# Nanobody edits at a helical surface of LYR motif-containing protein 2

The surface this nanobody covers on avian LYR motif-containing protein 2 is mostly helical, with aliphatic side chains and a tryptophan lying among a few polar and acidic residues. Every structure and outcome here comes from computational assessment of the interface, and none from experiment.

Target sequence: MAASRLPPSTLTLRQFLRRQQVLQLYRRILRALRDVPAEADRRHLQQWAREEFRRNKDATEEDAIRMMITQGHMQLRELQKALKLAKS

Starting nanobody: QLQLQESGPGLVKPSETLSLTCTVSGGSVNSVVAYWGWIRQPPGKGLEWIGHINWTGNTKYEPSLENRVTISVDTSKNQFSLKLSSVTAADTAVYYCARKFVLVFAIHRGQGTLVTVSS

Backbone model:
Amino acid sequence: MAASRLPPSTLTLRQFLRRQQVLQLYRRILRALRDVPAEADRRHLQQWAREEFRRNKDATEEDAIRMMITQGHMQLRELQKALKLAKS
Amino acid sequence: QLQLQESGPGLVKPSETLSLTCTVSGGSVNSVVAYWGWIRQPPGKGLEWIGHINWTGNTKYEPSLENRVTISVDTSKNQFSLKLSSVTAADTAVYYCARKFVLVFAIHRGQGTLVTVSS
């Protein structure tokens, strides 16, 4: 009884939520990069981040998206640590 | 833009210390978002990571090499270096210096320099 009542759009909702996670991660990375002190490094990393987001914004493979989000969070933490040390 | 140039002796005797320097131009070894590292490729084998150093002087080394390797930075010359002690023929390889930015998977490598360990 239950399986025939589930709407097909449940899979689309999961894809939407994953895209929102990617967008939020991308925004956090760009915000953190504003604090990179050397302008050449900052611009290089900002350009890389924009290209990386553009490359991945339409990804549909769930395992690939999960890995990208996990790796992105690890890299954001590494960036934030480096920037905190530069401020001290 | 960024250029990395390896320099040092191409021939080292067994049991001695291999010493290489990487000269950086078009960037700064003090970059807070960079790791400066050494990679090698023995003849007929794949690339092996040796270690890296960041702007704070913090180092990380390949565990099997850890007791023989020292990586250091000379900010006044915009250089970083590799010392690998007690070399044997197994340390014969093409050695590359490299930069890795945080966030970025790809690395920027120099052209490499062959170091042969031989009597």

Numbering is sequential along each chain, with no antibody scheme. At the start, the binder's CDR1 touches target Val36, Pro37, Leu45 and Ala86 and hydrogen-bonds to Asp41 and Glu78. CDR2 meets target Leu85 and Ala86, while CDR3 covers a patch that includes Ile29, Leu33, Leu45, Trp48 and Leu79.

All edits are on the binder. Each mutant is compared with the parent sequence, meaning the best design so far, and an edit carries forward only where stated.

## Val102Trp

The Val102Trp mutant is predicted to bind less tightly than the parent sequence. Val102 in CDR3 rests against target Glu78 and Leu79, whereas the tryptophan version has no reliable bound pose. The indole is probably too bulky for this spot.

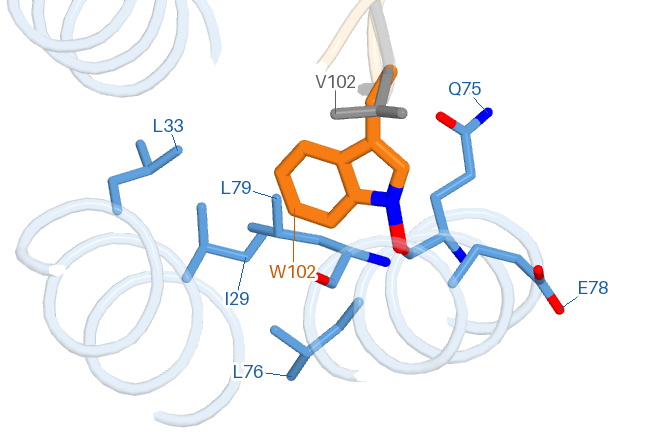
Val102Trp near target Glu78 and Leu79, with the old side chain gray, the new one orange and target residues blue. In every panel, a dashed line is a polar contact in that particular model; only those that persist from model to model count as bonds in the text.

## Arg99Gly

The Arg99Gly mutant is expected to lose affinity. Arg99 in CDR3 only grazes target His44, yet the mutant cannot be placed with confidence. That contact hardly explains the loss; glycine may loosen the base of the loop.

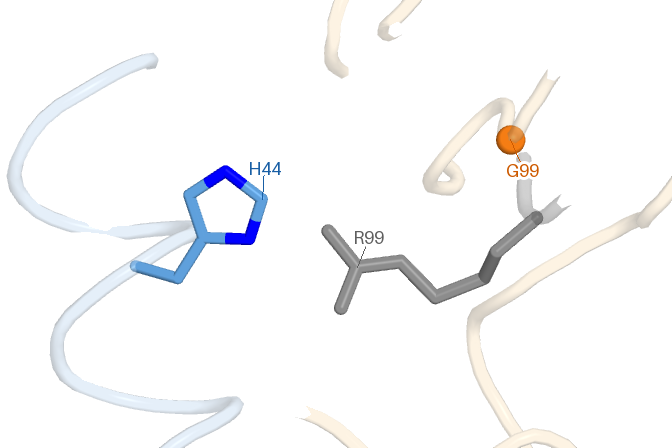
Arg99Gly beside target His44.

## Val104Ile

Val104Ile yields a binder predicted to grip the target more firmly. Valine at this CDR3 position touches target Trp48, and isoleucine keeps that contact while reaching Leu45. Its extra carbon plausibly fills a small hydrophobic gap. The edit joins the parent sequence.

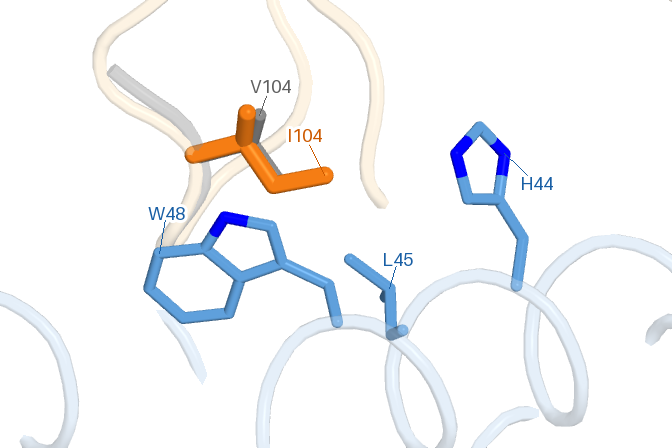
Val104Ile with target His44, Leu45 and Trp48.

## Ile104Leu

The calculations indicate that Ile104Leu disfavors complex formation. Both isomers lie against target Leu45 and Trp48, so the contacts do not explain the difference. Branching next to the backbone may suit the local geometry better.

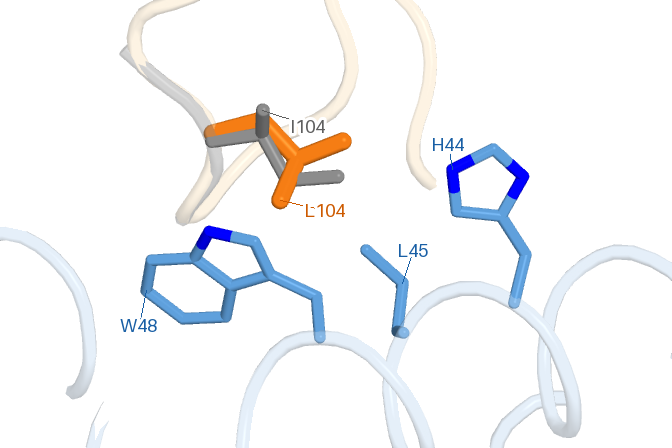
Ile104Leu with target His44, Leu45 and Trp48.

## Val33Lys

The predicted binding call for Val33Lys is a large loss. Val33 in CDR1 nestles against target Val36, Asp41 and Leu45, and the lysine mutant has no dependable pose. Although Asp41 offers an opposite charge, burying a long, charged side chain among hydrophobic neighbors likely costs too much.

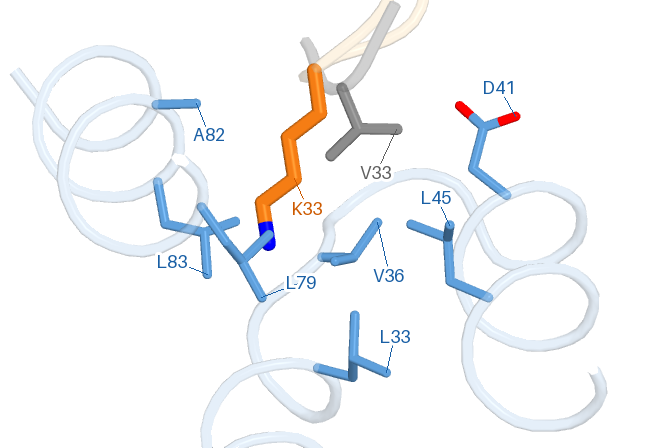
Val33Lys laid onto the parent's pose, near target Val36, Asp41 and Leu45.

## Ser31Ala

The Ser31Ala mutant is predicted to bind far less tightly. Ser31 in CDR1 hydrogen-bonds to target Asp41, and with alanine the binding mode becomes uncertain. Since the edit removes only the hydroxyl, that bond looks like an important anchor.

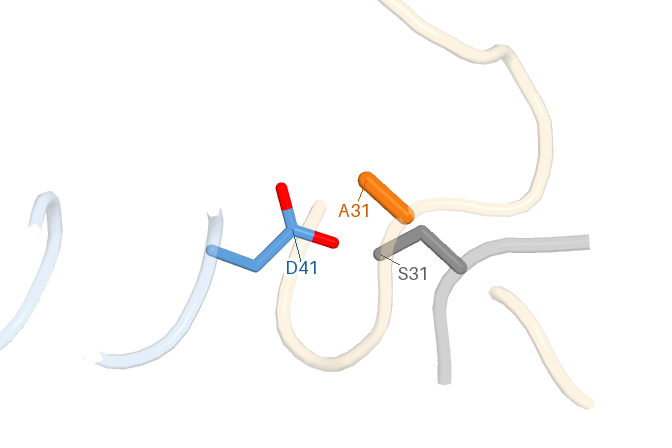
Ser31Ala beside target Asp41.

## Val33Ile

The Val33Ile mutant is expected to lose affinity. Isoleucine meets target Val36, Asp41 and Leu45 just as valine does, so no missing contact accounts for this. The site may simply lack room for another carbon.

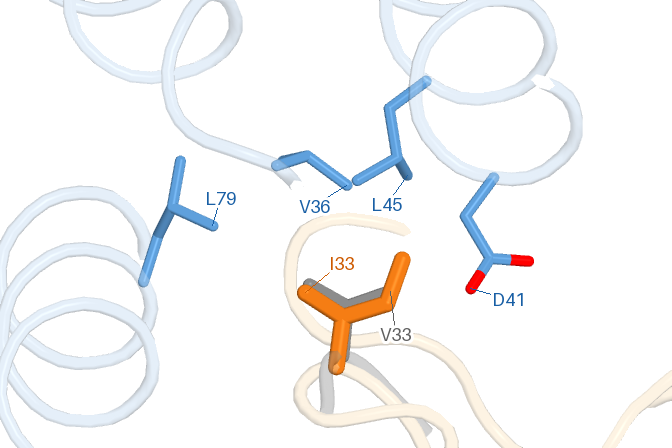
Val33Ile among target Val36, Asp41, Leu45 and Leu79.

## Ile104Phe

Ile104Phe gives a binder with a weaker modelled grip. The ring keeps isoleucine's contacts with target Leu45 and Trp48 and adds His44, but binder Leu103 loses its backbone hydrogen bond to target Gln75. Fitting the larger side chain seems to displace the neighboring backbone.

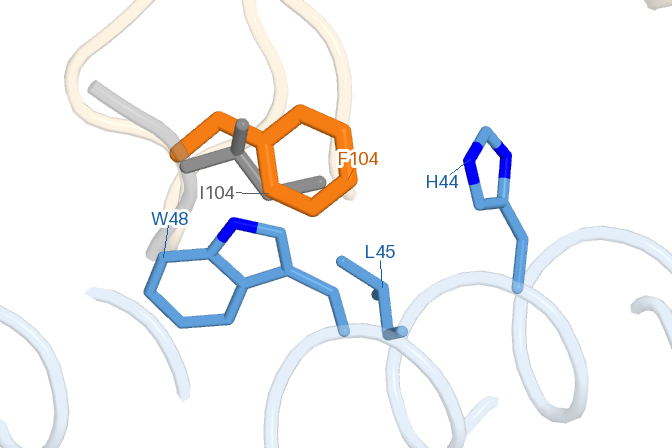
Ile104Phe with target His44, Leu45 and Trp48.

## Ser31Gly

By calculation, Ser31Gly strongly disfavors complex formation. Glycine cannot replace serine's side-chain hydrogen bond to target Asp41, and no trustworthy pose emerges. Alanine and glycine have very different backbone preferences, so their shared lack of a hydroxyl is the likeliest cause.

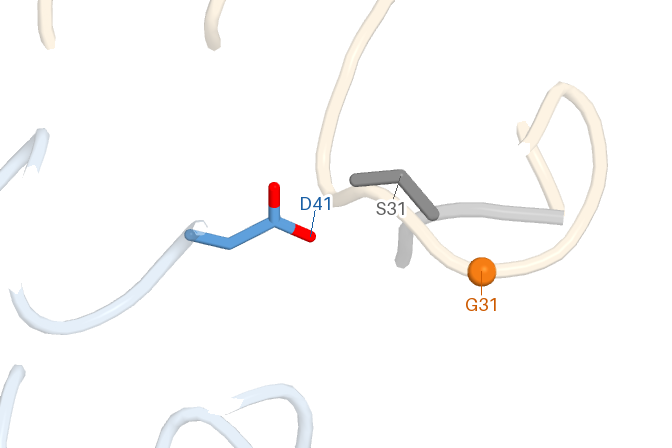
Ser31Gly laid onto the parent's pose, beside target Asp41.

## Leu103Phe

For Leu103Phe, the computed binding call is a loss. Leu103 in CDR3 contacts target Ile29, Leu33, Trp48 and Gln75. Phenylalanine gives up Ile29, adds Leu45 and Leu79, and keeps the backbone bond to Gln75. Meanwhile, binder Val33 and Ile104 both lose touch with target Leu45, suggesting that the ring crowds out its neighbors.

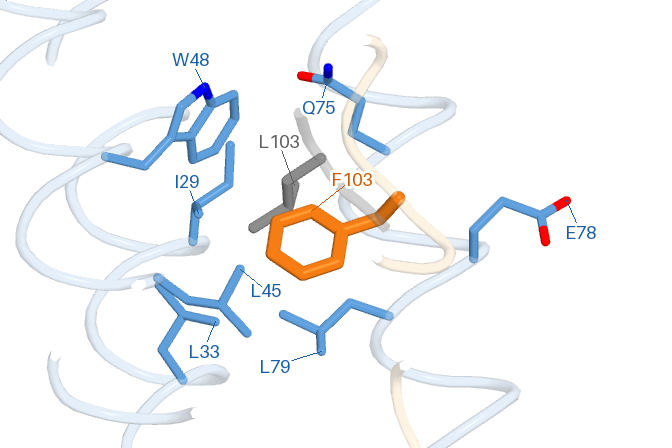
Leu103Phe among target Ile29, Leu33, Leu45, Trp48, Gln75 and Leu79.

## Phe101Arg

The Phe101Arg mutant is predicted to bind less tightly. Phe101 in CDR3 lies across target Asp41, His44 and Leu45, while arginine merely brushes His44. The ring's broad packing surface appears more useful here than a positive charge, despite the nearby aspartate.

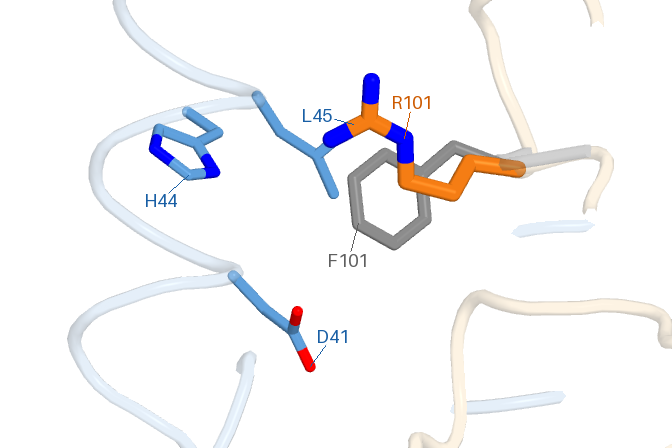
Phe101Arg with target Asp41, His44 and Leu45.

## Leu103Ile

The Leu103Ile mutant is expected to keep roughly the affinity of the parent sequence. Isoleucine trades target Ile29 and Leu33 for Leu45 and Leu79, retaining Trp48, Gln75 and the backbone bond. One set of hydrophobic contacts apparently offsets the other, and the parent sequence keeps leucine.

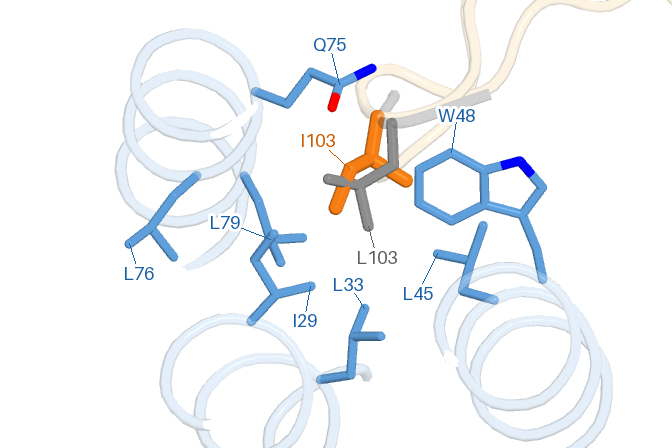
Leu103Ile among target Ile29, Leu33, Leu45, Trp48, Gln75 and Leu79.

## Phe105Pro

Phe105Pro yields a binder with a firmer predicted grip. Phe105 in CDR3 has no consistent contact with the target, but proline settles against target Trp48, and binder Leu103 now reaches target Leu45. Proline stacks well on aromatic rings and restricts the backbone, and either property could contribute. The edit is carried forward.

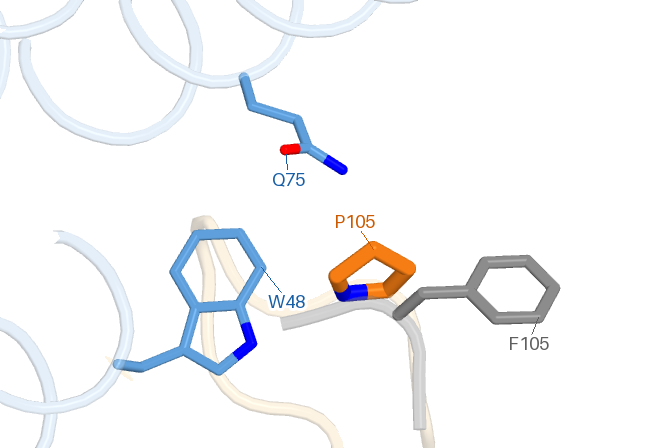
Phe105Pro with target Trp48 and Gln75.

## Ile104Val

The calculations indicate that reverting with Ile104Val disfavors complex formation. Valine still touches target Trp48, but both it and binder Leu103 lose target Leu45. Isoleucine's extra reach therefore seems to matter with Pro105 present too.

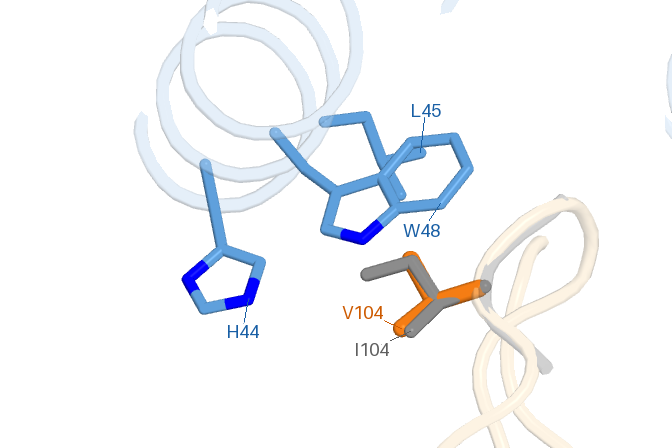
Ile104Val with target His44, Leu45 and Trp48.

## Thr56Gln

The predicted binding call for Thr56Gln is essentially no change. Thr56 in CDR2 skims target Leu85, and glutamine makes fuller contact with it. The added packing may be too peripheral to matter, and threonine stays.

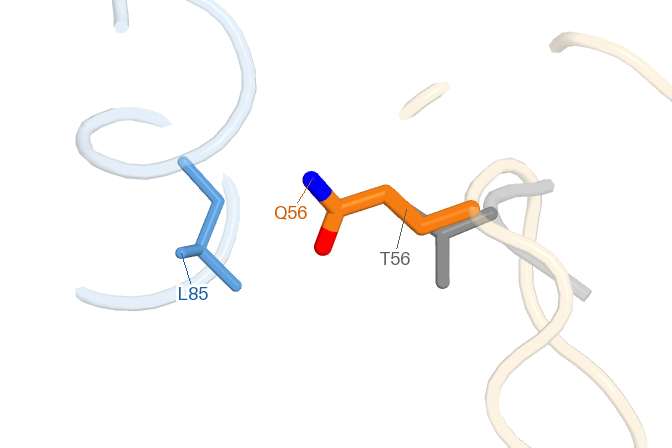
Thr56Gln beside target Leu85.

## Leu103Met

The Leu103Met mutant is predicted to bind more tightly than the parent sequence. Leucine at this stage contacts target Ile29, Leu33, Leu45 and Trp48. Methionine lets go of Leu45, keeps the others and adds packing against Gln75 and Leu79. Its backbone hydrogen-bonds to target Glu78 as well as Gln75. A flexible, unbranched chain can apparently span Ile29 and Leu79 together, which leucine, isoleucine and phenylalanine do not. The edit is kept.

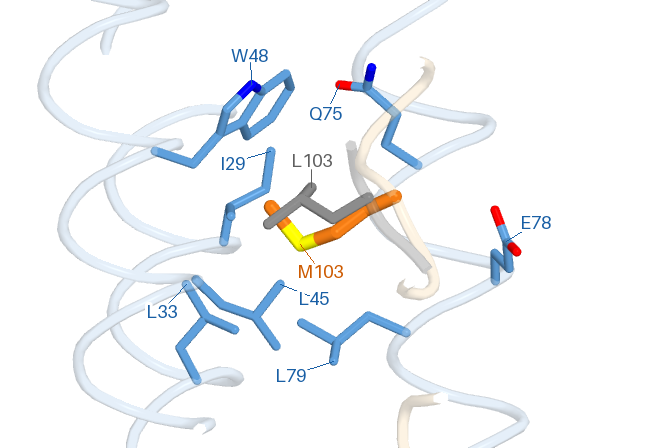
Leu103Met among target Ile29, Leu33, Trp48, Gln75, Glu78 and Leu79.

## Leu103Met+Val104Ile+Phe105Pro

The best design of the series carries Leu103Met+Val104Ile+Phe105Pro. It ranks far above the start in predicted binding, and its interface is modelled with confidence.

Final nanobody: QLQLQESGPGLVKPSETLSLTCTVSGGSVNSVVAYWGWIRQPPGKGLEWIGHINWTGNTKYEPSLENRVTISVDTSKNQFSLKLSSVTAADTAVYYCARKFVMIPAIHRGQGTLVTVSS

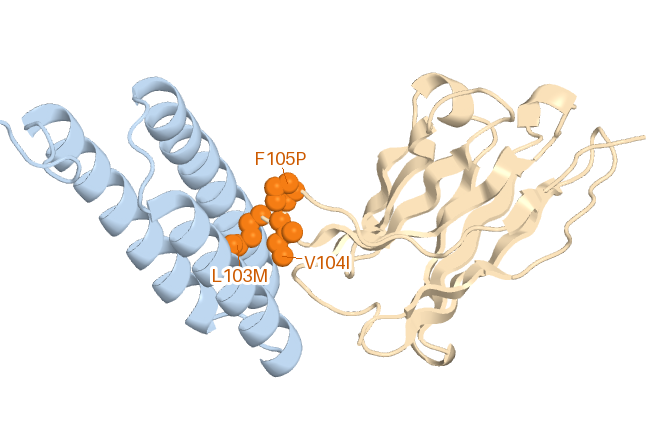
The whole final complex, with the target pale blue, the binder pale orange and side chains that differ from the start as orange spheres.

## What this target wants from a binder

In CDR1, the predictions favor serine at 31 to hydrogen-bond with target Asp41, and a compact valine at 33 against target Val36 and Leu45. Binder Val32 and Trp55 also sit in the interface, both touching target Ala86, though no mutant tests them.

In CDR3, they favor closely fitted hydrophobic side chains: phenylalanine at 101 over target His44 and Leu45, a small valine at 102 against target Glu78 and Leu79, and a flexible methionine at 103 with backbone bonds to target Gln75 and Glu78. Isoleucine at 104 and proline at 105 complete the packing around target Trp48. Arginine at 99 is preferred to glycine despite making little contact.

The predictions argue against removing the hydroxyl at 31, placing a positive charge at 33 or 101 just because target Asp41 is close, and putting aromatic rings at 102, 103 or 104. Shape appears to count as much as hydrophobicity, since even isoleucine at 33 and leucine at 104 weaken predicted binding.